Side-chain swaps in a minibinder against a general secretion pathway domain protein

The target is a general secretion pathway domain protein from Bacillaceae.

Target sequence: MRYRMGPLEKEEVAGYIEHRMKQAGAKHPIFTPSALEAIALQSRGWPRVINTLATTCLLYGYQLKKEAIDEEVVRMAAEEMGY

Starting binder sequence: SEEELENLTPRQIEIMEVALRVVEIMLEELEKEEEEGEEDEAEEDKLNKKQLKKQKKRLEKIKKEVEEAEQ

All structures and binding outcomes here are computer predictions, not measurements.

The first variant puts glutamate in place of the binder's Asp40, and computed binding is essentially unchanged. Neither acid makes lasting contact with the target from this loop position. The starting design remains the parent, the best design so far, on which each variant is built.

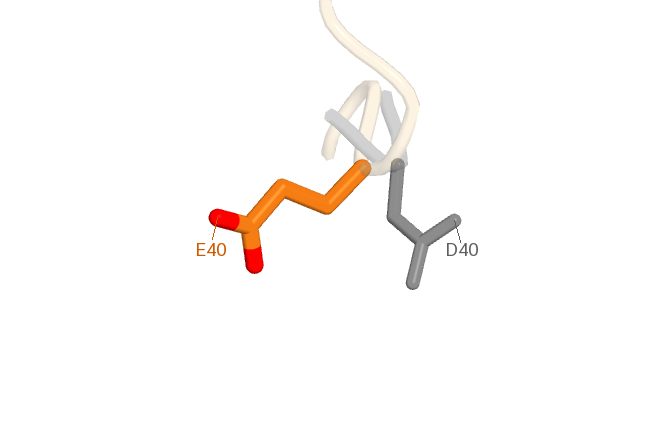
Glutamate in place of Asp40, with the old side chain gray and the new one orange; target residues, blue in close-ups, are too distant to appear. Only one of the repeated predictions is pictured each time, with dashes for its possible hydrogen bonds; the text follows the consensus of the predictions, so the two can differ.

Glutamine in place of Glu38, in the same loop, is predicted to be tolerated. Neither side chain engages the target steadily. Elsewhere, a hydrogen bond to target Lys65 appears and a salt bridge to target Arg48 disappears. The parent stays.

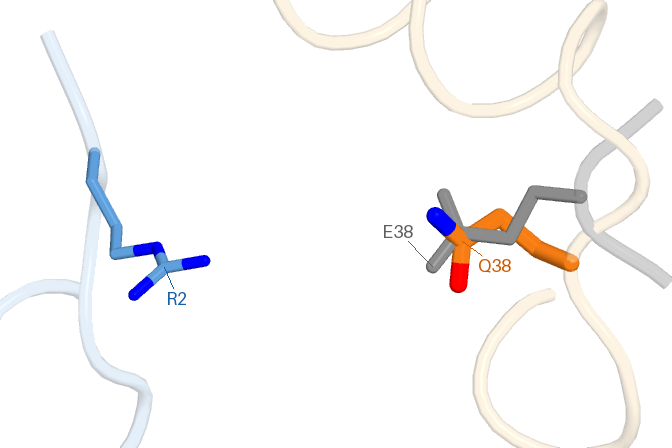
Glutamine in place of Glu38, near target Arg2.

With serine in place of Ile15 and glycine in place of Glu38, computed binding goes down. Ile15, on the binder's second helix, nestles among target Ile30, Tyr62, Glu67, Ala68 and Ile69, whereas the small, polar serine only grazes Ile30. Position 38 still has no stable partner, so the lost packing is the likelier cause. Neither swap is kept.

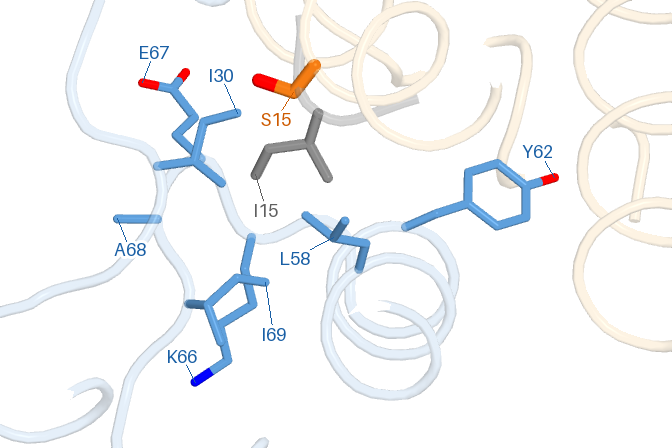
Serine in place of Ile15, with target residues including Ile30, Tyr62 and Ile69.

Serine in place of Met16 leaves predicted affinity about level, and the parent stands. Both side chains rest against target Tyr62, suggesting that this second-helix position does not need a large hydrophobic group.

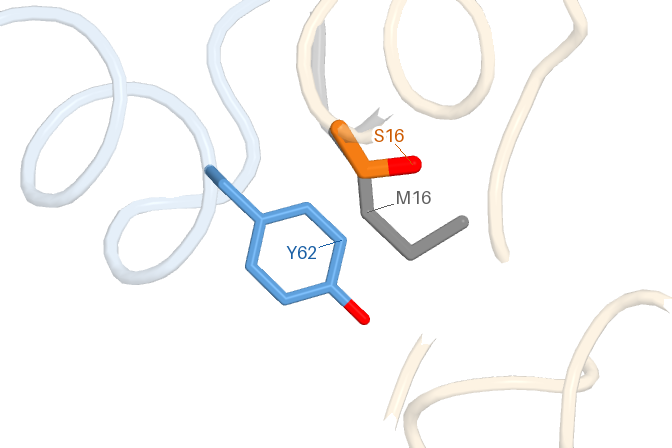
Serine in place of Met16, beside target Tyr62.

Leucine in place of Met26, further along that helix, is expected to enhance affinity. Methionine lies against target Asn51 and Thr55. Leucine keeps only Asn51, but binder Val18 now meets target Met21, and binder Glu38 meets target Met1. The shorter, less flexible side chain may let the helix settle more snugly. This variant becomes the parent.

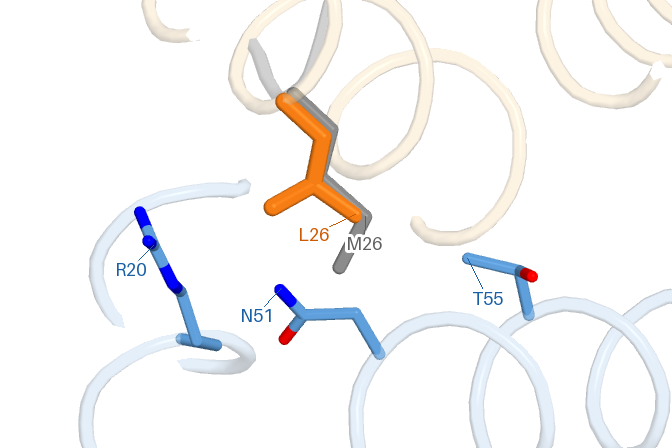
Leucine in place of Met26, with target Arg20, Asn51 and Thr55.

Aspartate in place of Glu36, together with asparagine in place of Arg58, is predicted to be tolerated. Position 36 has no regular contact either way. On the third helix, Arg58 leans on target Leu59, while asparagine only brushes Leu59 and Gln63, so the long side chain appears dispensable. The parent is unchanged.

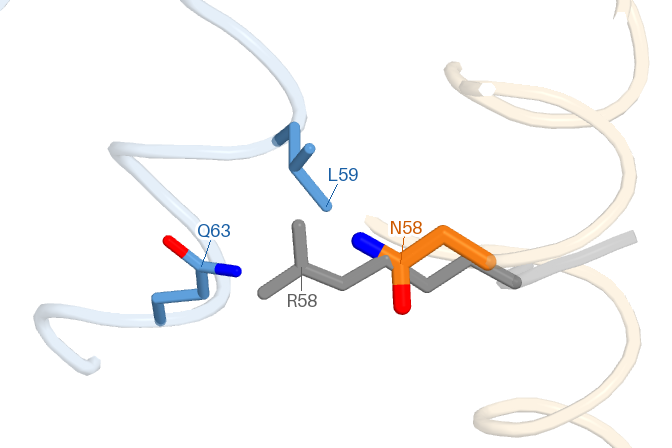
Asparagine in place of Arg58, with target Leu59 and Gln63.

A variant with tyrosine in place of Ile25 and glutamine in place of Leu52 is predicted to bind far worse, and is dropped. Tyrosine preserves the contacts with target Gln23 and Ala24 and adds a hydrogen bond to the Gln23 backbone. Position 52, on the third helix, trades a glancing contact with target Thr55 for one with Arg48. Further away, binder Ile15 loses target Leu58 and Ile69. The bulky ring or the loss of hydrophobic leucine may disturb how the helices sit, but their effects cannot be separated.

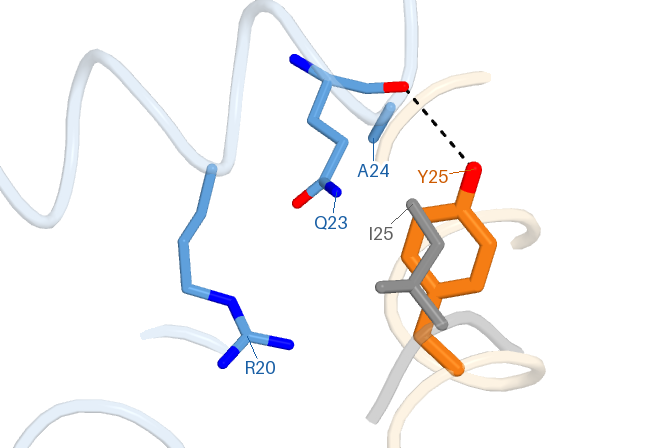
Tyrosine in place of Ile25, with target Arg20, Gln23 and Ala24.

Arginine in place of Thr9 and aspartate in place of Arg11 are together expected to reduce affinity. Thr9, in the loop before the second helix, hydrogen-bonds to target Glu67, whereas arginine finds no steady partner despite its complementary charge. Asp11 gives up target His28 and sets a negative charge against Glu67. Either change could be costly, and neither is kept.

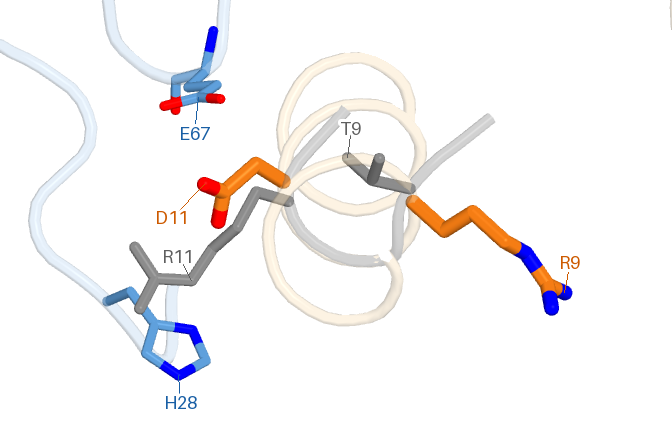
Arginine in place of Thr9 and aspartate in place of Arg11, with target His28 and Glu67.

Alanine in place of Val22 is predicted to be damaging. From the middle of the second helix, valine contacts target Leu58. Alanine meets target Met21 instead, the binder shifts position, and its Ile15 loses target Leu58 and Tyr62. Valine, which is retained, probably serves as a hydrophobic spacer that seats the helix.

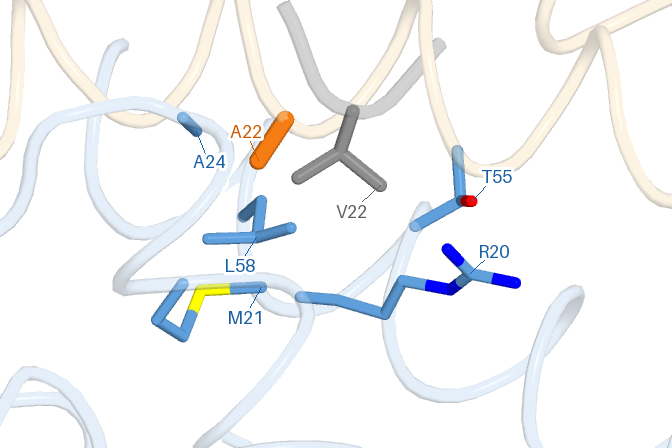
Alanine in place of Val22, with target residues including Met21 and Leu58.

The next variant has tyrosine in place of Thr9, phenylalanine in place of Met16, leucine in place of Val22 and asparagine in place of Leu26, and computed binding goes down. Tyr9 loses the hydrogen bond to target Glu67, while Phe16 stays against target Tyr62. Leu22 exchanges target Leu58 for Met21 and Thr55, and Asn26 adds a hydrogen bond to target Arg20. No single swap can be blamed, although the losses at positions 9 and 22 echo earlier variants. The parent stays.

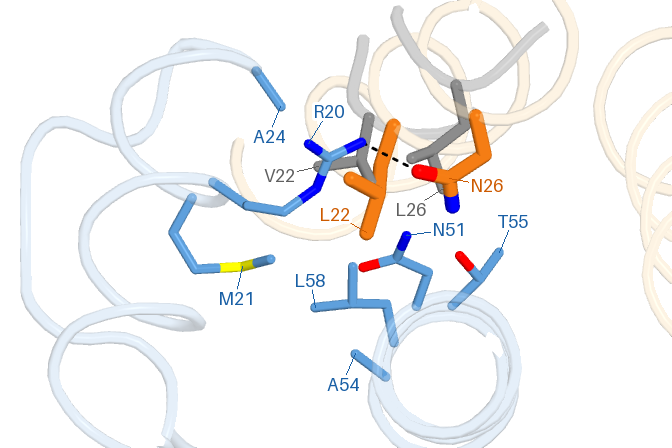
Leucine in place of Val22 and asparagine in place of Leu26, with target residues including Arg20, Met21, Thr55 and Leu58.

With methionine in place of Leu26 and leucine in place of Asp45, the design is predicted to bind worse. Methionine regains target Thr55, but the contacts with target Met21 and Met1 that arrived with Leu26 vanish. On the third helix, uncharged Leu45 cannot form aspartate's salt bridge to target Arg48. Both swaps may contribute, and both are discarded.

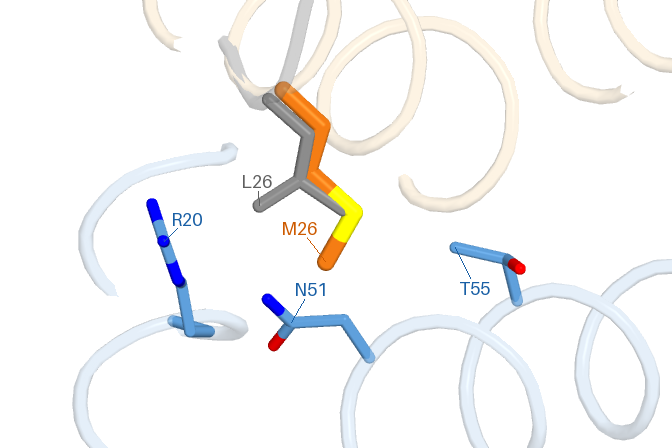
Methionine in place of Leu26, with target Arg20, Asn51 and Thr55.

Leucine in place of Met16, isoleucine in place of Leu30, aspartate in place of Glu33 and glutamate in place of Asp40 are jointly predicted to be advantageous. Leu16 still lies against target Tyr62, position 33 loses a faint contact with target Met1, and positions 30 and 40 remain unengaged. Binder Leu8 now reaches target Lys65, and binder Gln12 hydrogen-bonds to target Glu67, though some packing is lost elsewhere. These contacts do not clearly explain the gain. All four swaps pass into the new parent.

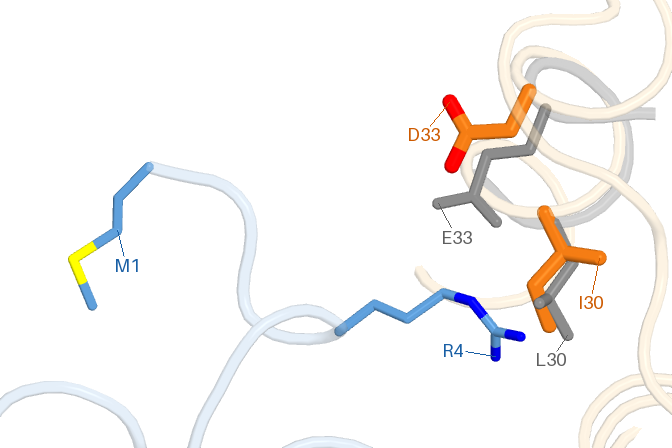
Aspartate in place of Glu33 and isoleucine in place of Leu30, with target Met1 and Arg4.

With glutamate in place of Asn48 and phenylalanine in place of Ile62, both on the third helix, computed binding goes up. Asn48 hydrogen-bonds to target Thr52; glutamate bonds to Asn51 instead and lies along Thr52 and Arg48, whose positive charge should suit it. Ile62 reaches only target Tyr62, whereas the broader aromatic ring also covers Leu59 and Gln63. Either swap could account for the gain, and both are carried forward.

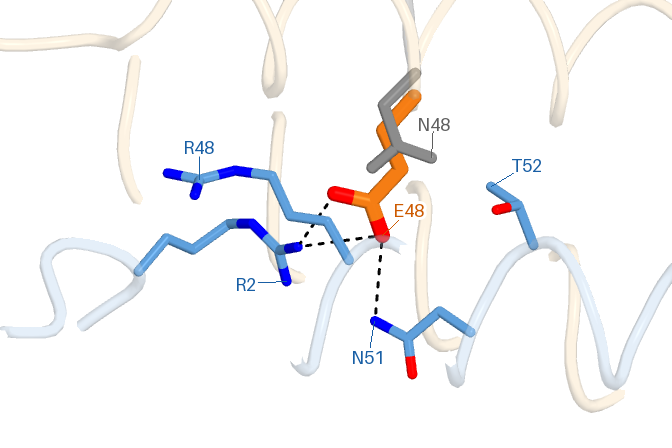
Glutamate in place of Asn48, with target Arg2, Arg48, Asn51 and Thr52.

Glycine in place of Ala19 makes little difference to predicted affinity. Removing the methyl group loosens the second helix's contact with target Leu58, apparently at little cost. The parent keeps alanine.

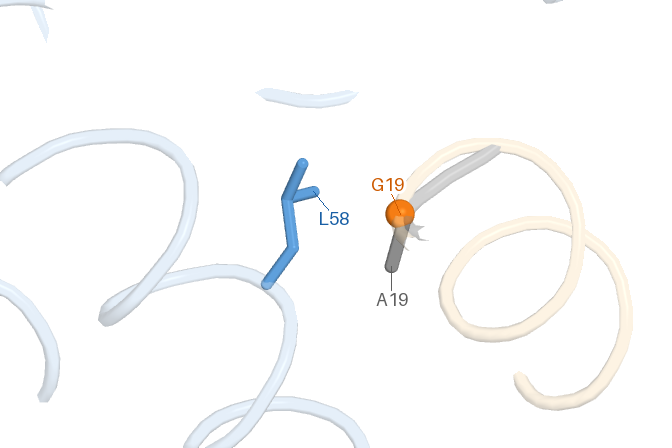
Glycine in place of Ala19, beside target Leu58.

Serine in place of Ile15, now on its own, is predicted to be damaging. Isoleucine's packing against target Ile30, Leu58, Tyr62, Glu67, Ala68 and Ile69 dwindles to a light touch on Ile30. This isolates the cost of the swap and suggests that the largely hydrophobic pocket needs filling. Ile15 stays.

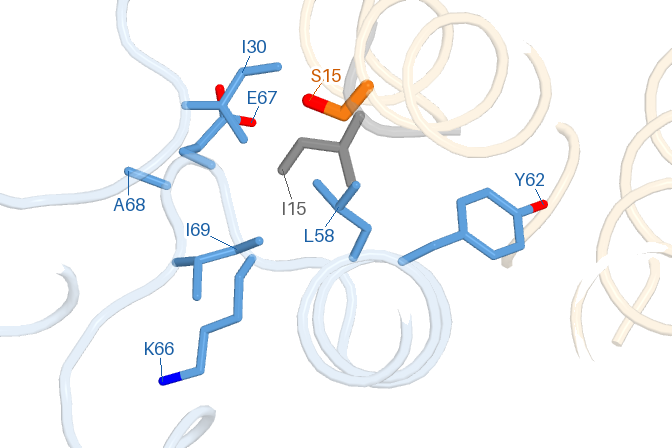
Serine in place of Ile15, with target residues including Ile30, Leu58 and Tyr62.

Pairing serine in place of Ile15 with asparagine in place of Gln55 is expected to reduce affinity. On the third helix, asparagine preserves glutamine's hydrogen bonds to target Thr55 and Thr56, though with less packing. Serine again vacates the pocket, which alone could explain the result, and binder Glu14 also loses its hydrogen bonds to target His28. Neither swap is adopted.

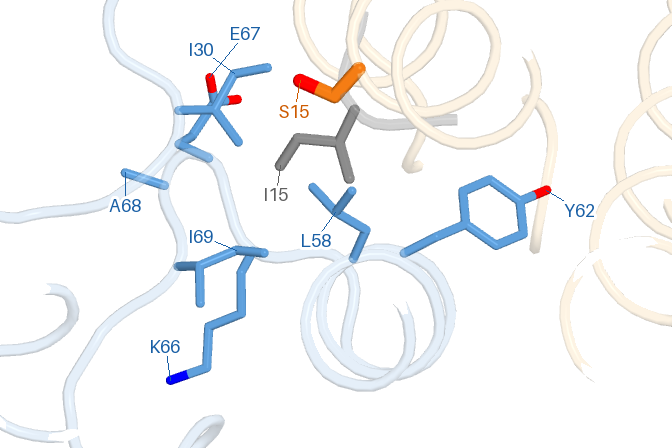
Serine in place of Ile15, with target residues including Ile30, Ala68 and Ile69.

The best design overall is the parent carrying Leu16, Leu26, Ile30, Asp33, Glu40, Glu48 and Phe62. It is predicted to bind far better than the starting design, and its interface is modelled with confidence.

Final binder sequence: SEEELENLTPRQIEILEVALRVVEILLEEIEKDEEEGEEEEAEEDKLEKKQLKKQKKRLEKFKKEVEEAEQ

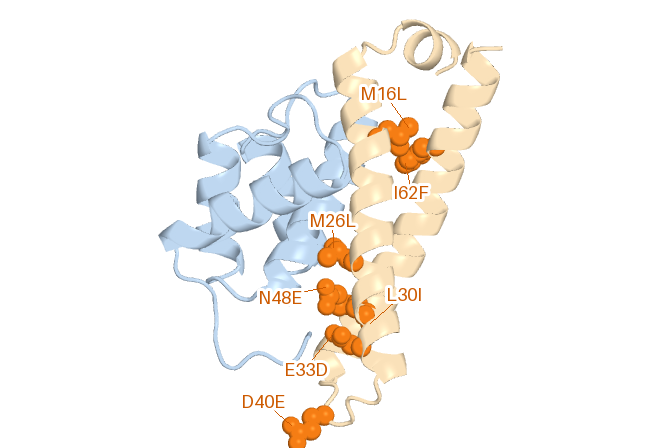
The final complex, with the target pale blue, the binder pale orange and the side chains that differ from the start as orange spheres.

Against this target, the predictions favor a second helix with well-fitted aliphatic side chains: isoleucine at 15 in the pocket around target Ile30, Leu58 and Tyr62, valine at 22, and leucine over methionine at 26. The favored designs surround these with polar links, from binder Thr9 to target Glu67, binder Glu14 to target His28, binder Asp45 to target Arg48, and binder Gln55 to target Thr55 and Thr56. On the third helix, an acid at 48 and an aromatic ring at 62 are favored as a pair. Binder positions 16, 19 and 58 accept smaller residues, and 36, 38 and 40 accept conservative swaps.

The predictions argue against serine at 15 or alanine at 22 and, most strongly, against combining tyrosine at 25 with glutamine at 52. On the evidence of combined swaps only, they also discourage large residues at 9, an acid at 11 beside target Glu67, and removing the charge at 45.